# Substitutions in a minibinder against a cupin 2 barrel protein

The target is a Cupin 2 conserved barrel domain-containing protein from unclassified Candidatus Bathyarchaeota.

Target sequence: MVDSLSKKYVIDFERWTGGEMEYTGEAIGFTYNGKWYSLLYTRAGMYRGNHVHKVEQTSILMDGKAKYVFKDKGRNSEYPLTKGKPLHVPPGVPHILLPETDILTVEWWEGPFDAEEYDFPEYMDGVRRRLEAAKKADK

Starting binder: MKKFDIDKVDFSNIDEAKEFLVKLFKKFKDKHMQPLGQLYALILQYSDGHITEEEFREKFSKVFKEIMQ

This is the structural model for those sequences.
């Protein structure tokens, strides 16, 4: 029951990954004290992000192996995640999360969930092929 | 199942609750995401001092039981 989560701790759970995102994994998000939090399961070879937003994001790898790629001064910089160690995405930095295995992450944004699309074609070409294959196998 | 023993979690040590959540998440992955999210929200509330250890234990255990049913 969410009434124990009083007004100042309001949690509005957002739906799981579905529709276009159903092949990437599952996720649950919520707002708590003005921040957007999420718990994410992402399948190996898929992705999260591929976007940019104005507020800082913090991500923690809880299980599995993955890397972030940031667009930094016109080039891609790759940052492997260390389990349990926060990785910070600065405001205005385009980024994509790329699992090597199935992964579990938690993350939060220092504000509302409001992002602009950004494309990392060097990484997304492979991801899109895998998503297309998964959709065909589901038919 | 005896693999998840909620009675052995020390709720005064938030890291034990976090580790318990990770184990549940690994087990259920793409299932029960909303109650797993509820467990995460409870951890946040306790960490911020918004609920007591007793409230944390009671609510965390209740959501856990719902996952295991």
């Amino acid at each position: 029951m969410v009434d124990s989560l009083s007004k100042k701790y309001v949690i509005d759970f957002e739906r799981w990954t579905g529709g276009e995102m159903e092949y990437t994994g599952e996720a649950i998000g919520f707002t708590y004290n003005g921040k957007w939090y999420s718990l994410l399961y992402t399948r190996a070879g898929m992705y999260r992000g591929n976007h940019v937003h104005k507020v800082e994001q913090t991500s923690i790898l809880m299980d599995g192996k993955a890397k972030y790629v940031f667009k930094d001064k016109g080039r891609n910089s790759e940052y492997p995640l260390t389990k349990g160690k926060p990785l910070h995405v600065p405001p205005g930095v385009p980024h994509i999360l790329l699992p090597e295995t199935d992964i579990l992450t938690v993350e939060w944004w220092e504000g509302p969930f409001d992002a602009e699309e950004y494309d990392f074609p060097e990484y997304m070409d492979g991801v899109r092929r895998r998503l297309e294959a998964a959709k065909k196998a589901d038919k | 199942m005896k693999k998840f023993d909620i009675d052995k979690v020390d709720f005064s040590n938030i890291d034990e609750a976090k580790e318990f959540l990770v184990k549940l998440f690994k087990k259920f992955k793409d299932k029960h995401m909303q109650p797993l999210g509820q467990l995460y929200a409870l951890i946040l509330q306790y960490s911020d001092g918004h609920i007591t250890e007793e409230e944390f234990r009671e609510k965390f255990s209740k959501v856990f039981k719902e996952i295991m049913q």

All structures and outcomes below are computational predictions, untested by experiment.

## H50E

In silico, H50E should raise affinity for the target. The binder's loop histidine touches target Y9 and Y32 and hydrogen-bonds to Y9. Glutamate instead hydrogen-bonds to Y32 and N33, and binder D48 also reaches N33. These polar contacts may outweigh the loss of the salt bridge between binder D30 and target R43. This design becomes the parent, the basis for further substitutions.

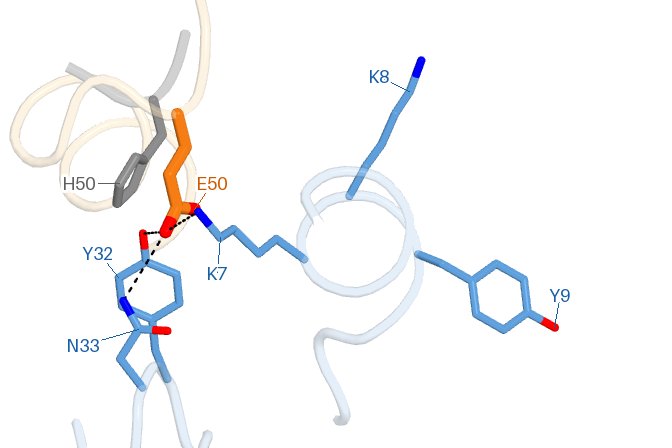
H50E with target K7, K8, Y9, Y32 and N33; the old side chain is gray, the new one orange and the target's residues blue. Here and below, any dashes link polar atoms that lie close in one sampled model; the discussion ignores those that don't recur across predictions.

## Q38E

Once Q38E is in the sequence, predicted affinity is essentially unchanged. Glutamine and glutamate both rest against target F13 from helix 2, suggesting that their shared shape matters more here than charge. The parent keeps Q38.

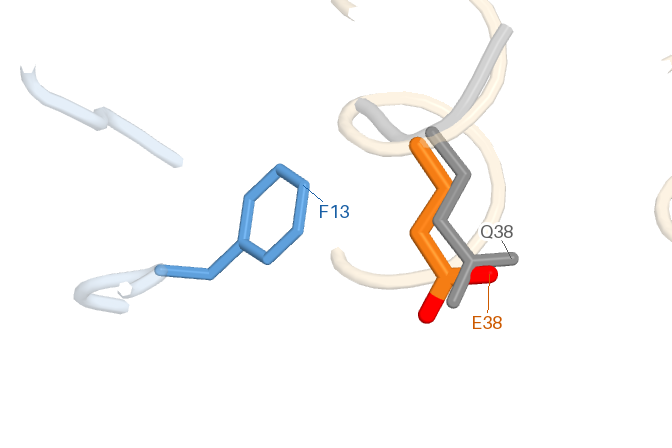
Q38E with target F13.

## Q34E and L44I

Introduce Q34E and L44I, both in helix 2, and the model shows a steep decline in binding. Binder residue 34 moves from target F13 to R15 and I28, while I44 retains leucine's contacts with F30, Y32 and Y37. Binder D48 and E50 lose their hydrogen bonds to Y32, which may contribute. Neither substitution can be singled out, and both are dropped.

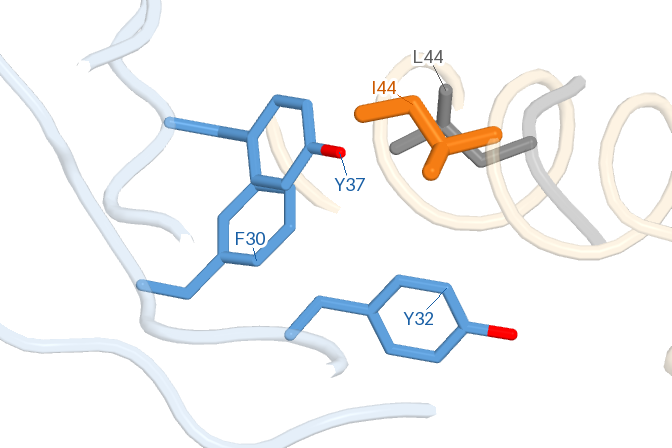
L44I with target F30, Y32 and Y37.

## F25I and Q34W

In silico, F25I with Q34W should sharply lower affinity. In the parent, F25 of helix 1 lies against target L39, L40 and L104, and Q34 against F13. The variant has no reliable placement on the target. Losing the ring at 25 or adding bulk at 34 could be responsible, and the pair is discarded.

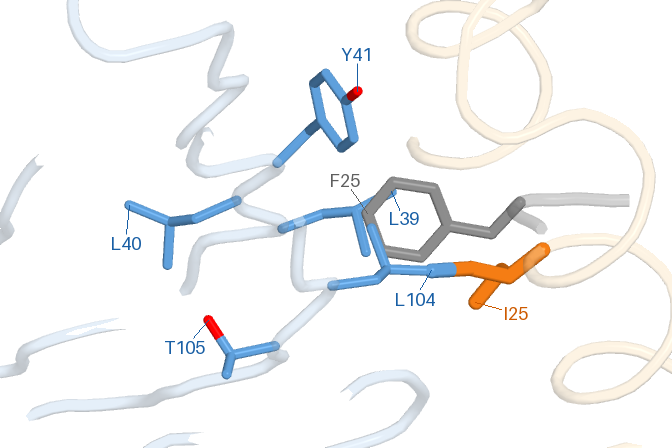
F25I with target L39, L40, Y41, L104 and T105.

## F25W

Once F25W is in the sequence, computed affinity is higher. Tryptophan keeps the contacts with target L39, L40 and L104 and extends to T105, so the larger ring plausibly covers this mostly nonpolar patch better. Binder D30 regains its salt bridge with target R43, although binder Y40 leaves target F30 and Y37. W25 is carried forward.

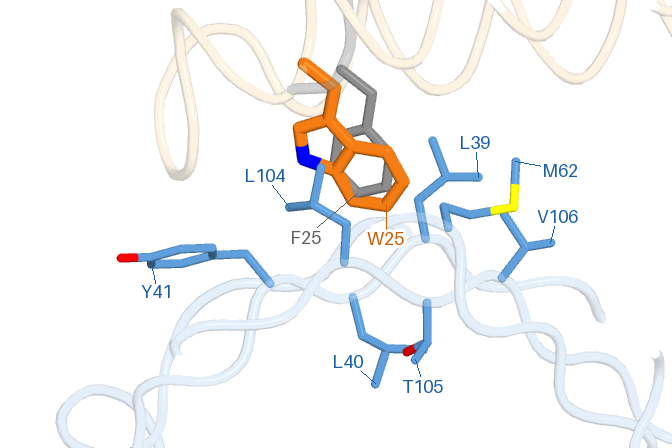
F25W with target L39, L40, Y41, M62, L104, T105 and V106.

## D30G and S47Q

Introduce D30G and S47Q, and predicted binding falls substantially. The binder's loop aspartate contacts target E26 and Y41 and pairs with R43, whereas glycine only grazes E26 and Y41. Residue 47, in helix 2, stays clear of the target in either form. The lost contacts and added loop flexibility make D30G the likelier cause, though it is not tested alone. Neither is kept.

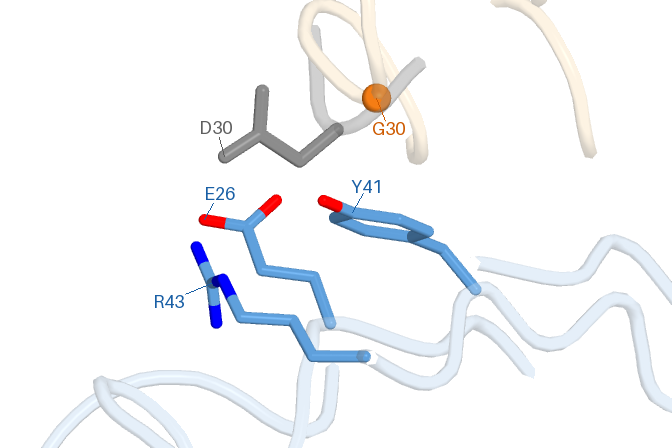
D30G with target E26, Y41 and R43.

## K26L and Q45E

In silico, K26L with Q45E should greatly reduce affinity. Binder K26, in helix 1, forms a salt bridge with target D63, which leucine cannot do. Q45, in helix 2, lies against target Y32, where glutamate would add charge near the binder's acidic D48 and E50. The resulting complex is too uncertain to distinguish these effects, and the parent stands.

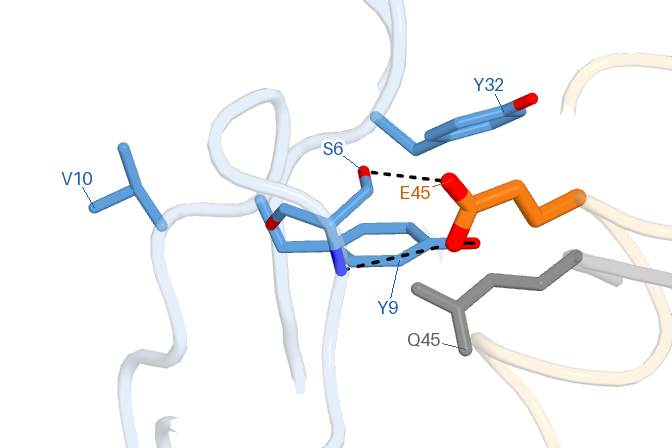
Q45E with target S6, Y9, V10 and Y32.

## K26N

Once K26N is in the sequence, expected affinity is much lower, and no dependable binding mode emerges. Asparagine is polar but short and neutral, so it cannot replace lysine's salt bridge with target D63. This single substitution suggests that the position needs positive charge, reach or both. K26 stays.

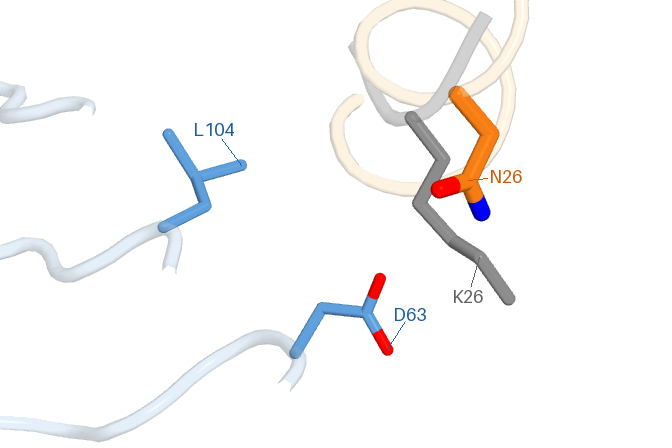
K26N with target D63 and L104.

## Q34K and L36E

Introduce Q34K and L36E, and modelled binding declines severely, leaving the binder's position unresolved. In the parent's helix 2, Q34 meets target F13 and L36 only brushes target L39. Lysine might be repelled by target R15, or glutamate might disturb the binder's own hydrophobic packing. Both are rejected.

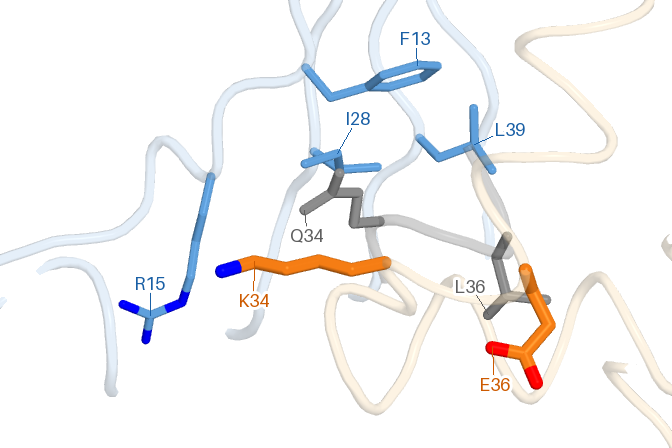
Q34K and L36E, laid onto the earlier design's pose, with target F13, R15, I28 and L39.

## G37A

In silico, G37A should leave affinity about where it is. The added methyl group in helix 2 turns glancing contacts with target F13, I28, F30 and L39 into firmer ones, and binder A41 gains F13. There is evidently room for alanine, but the closer packing brings no clear benefit. G37 remains.

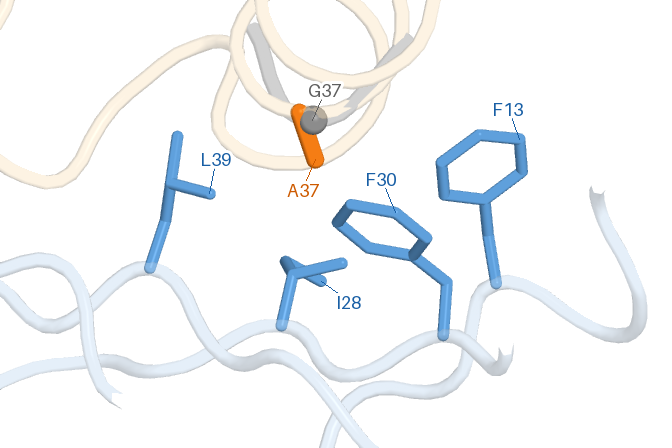
G37A with target F13, I28, F30 and L39.

## V22A

Once V22A is in the sequence, predicted affinity is far lower. Valine in helix 1 sits against target M62, which alanine scarcely reaches. This small hydrophobic contact appears important, perhaps because it steadies the helix on the target. V22 is retained.

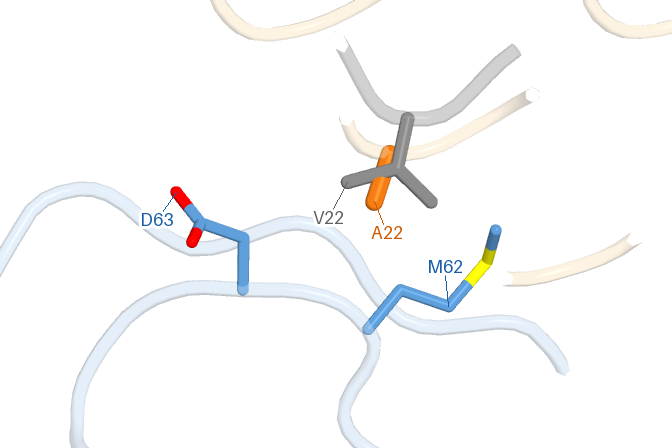
V22A with target M62 and D63.

## K26R and L39Q

Introduce K26R and L39Q, and the prediction is an improvement in binding. Arginine preserves the salt bridge with target D63, despite approaching the like-charged K83. Binder residue 39, in helix 2, has no persistent target contact before or after.

Along helix 1, binder E19 now pairs with target K83, V22 gains D63, and W25 trades target L39, L40 and T105 for Y41. This adjusted fit may explain the gain, but neither substitution can be credited alone. Both enter the parent.

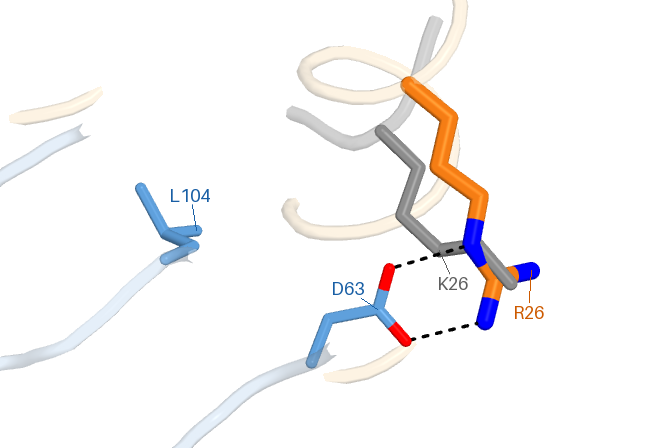
K26R with target D63 and L104.

## K29L

In silico, K29L should markedly lower affinity. The binder's loop lysine lies along target Y41 and forms a salt bridge with D102. Leucine offers nonpolar surface but no charge, and the model finds no convincing arrangement for the complex. The ion pair probably matters, and K29 is kept.

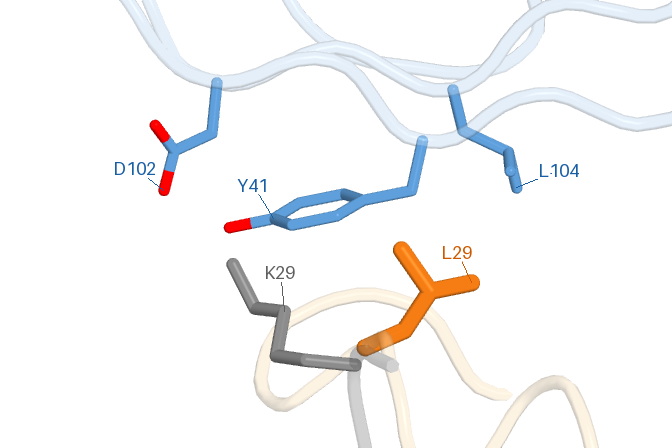
K29L with target Y41, D102 and L104.

## K18L

Once K18L is in the sequence, computed affinity is about the same. This helix 1 lysine has no lasting target contact, and leucine merely skims target M62, while binder A41 loses target F13. The position seems peripheral, and the parent is unchanged.

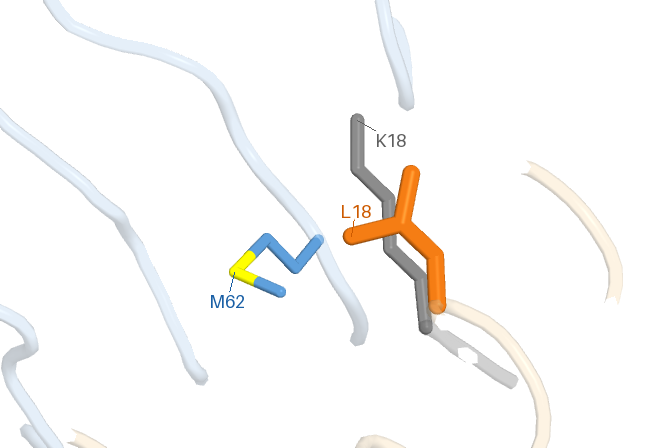
K18L with target M62.

## W25F

Introduce W25F, restoring the starting residue, and predicted binding drops steeply. Tryptophan in the parent spans target Y41, D63, D102, I103 and L104. Phenylalanine returns to target L39, L40 and L104, and the binder shifts, breaking its salt bridges from E19 to K83 and from K29 to D102. The larger ring apparently supports the placement that allows these pairs. W25 stays.

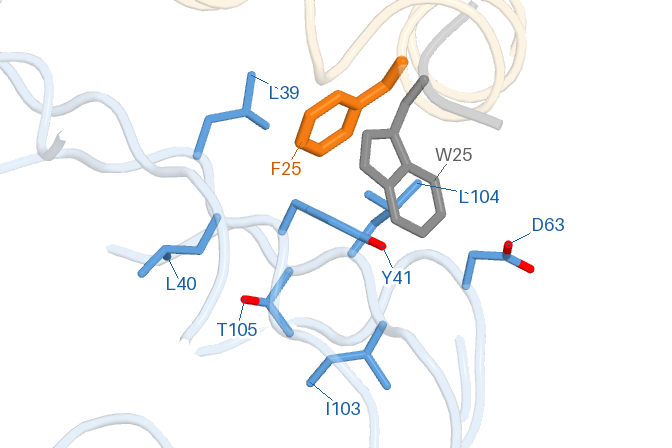
W25F with target L39, L40, Y41, D63, I103, L104 and T105.

## W25V

In silico, W25V should weaken binding considerably, and the binder can no longer be placed with confidence. Valine is hydrophobic but probably too small to cover the surface between target Y41 and L104, consistent with the preference for tryptophan over phenylalanine. It is not adopted.

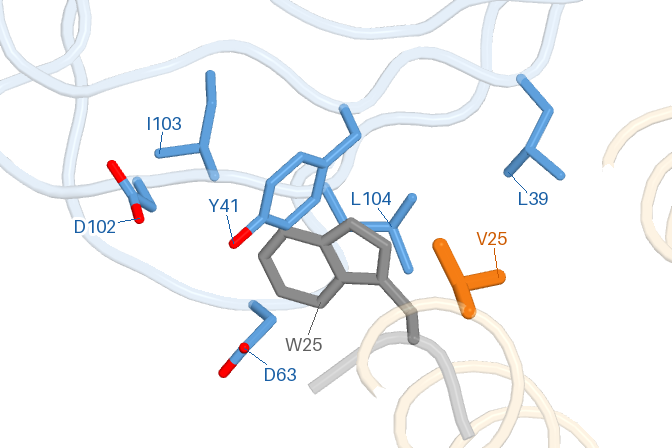
W25V with target L39, Y41, D63, D102, I103 and L104.

## E19K and M33Q

Once E19K and M33Q are in the sequence, expected affinity is much lower. E19K reverses the charge that pairs helix 1 with target K83. M33Q puts a polar amide in helix 2 where methionine contacts target E26, I28, L39, L40 and Y41. Neither new residue holds a target contact, the binder moves, and its W25 leaves Y41, D63 and D102. Either substitution could be the cause, and both are discarded.

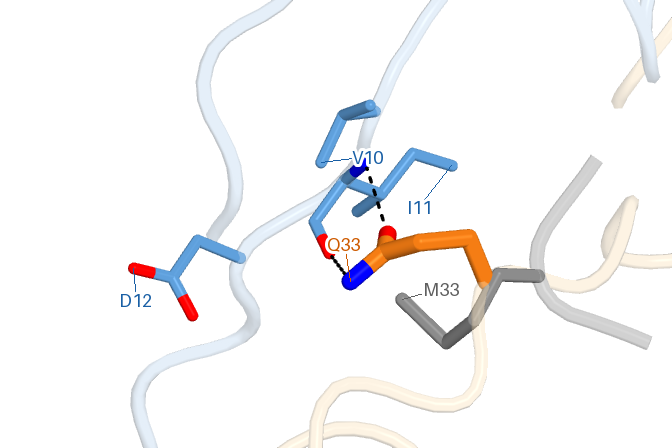
M33Q, with the old binder laid onto the new pose, and target V10, I11 and D12.

## Final design

The best design carries F25W, K26R, L39Q and H50E. It is predicted to bind far better than the starting binder, with a confidently modelled interface.

Final binder: MKKFDIDKVDFSNIDEAKEFLVKLWRKFKDKHMQPLGQQYALILQYSDGEITEEEFREKFSKVFKEIMQ

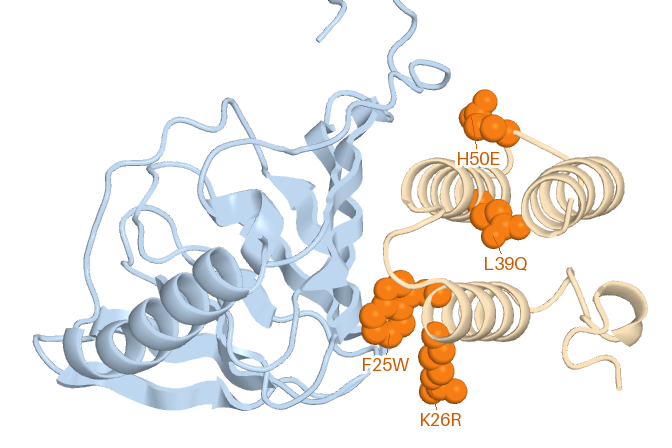
The final complex, with the target pale blue, the binder pale orange and side chains that differ from the start as orange spheres.

## What the target wants from a binder

The predictions favor hydrophobic packing against the target's strands, bordered by complementary charges. The clearest preferences are tryptophan at binder position 25, against target Y41 and L104, and valine rather than alanine at 22, against M62. Binder M33, Y40, A41 and L44 extend the packing across target I28, V106, F30 and Y37, although none is tested alone.

Long, positive side chains are favored at binder 26 and 29, facing target D63 and D102. Glutamate is preferred to histidine at 50, where it ends up paired with target K8, while binder D48 hydrogen-bonds to Y32. Acidic residues at binder 19 and 30 complement target K83 and R43, with support only from double substitutions.

The predictions argue against shrinking binder residues 22 or 25 and against neutralizing 26 or 29. Every replacement of Q34 also fares poorly, but always alongside another change. Extra nonpolar contact from K18L or G37A, or added charge from Q38E, offers no clear predicted gain.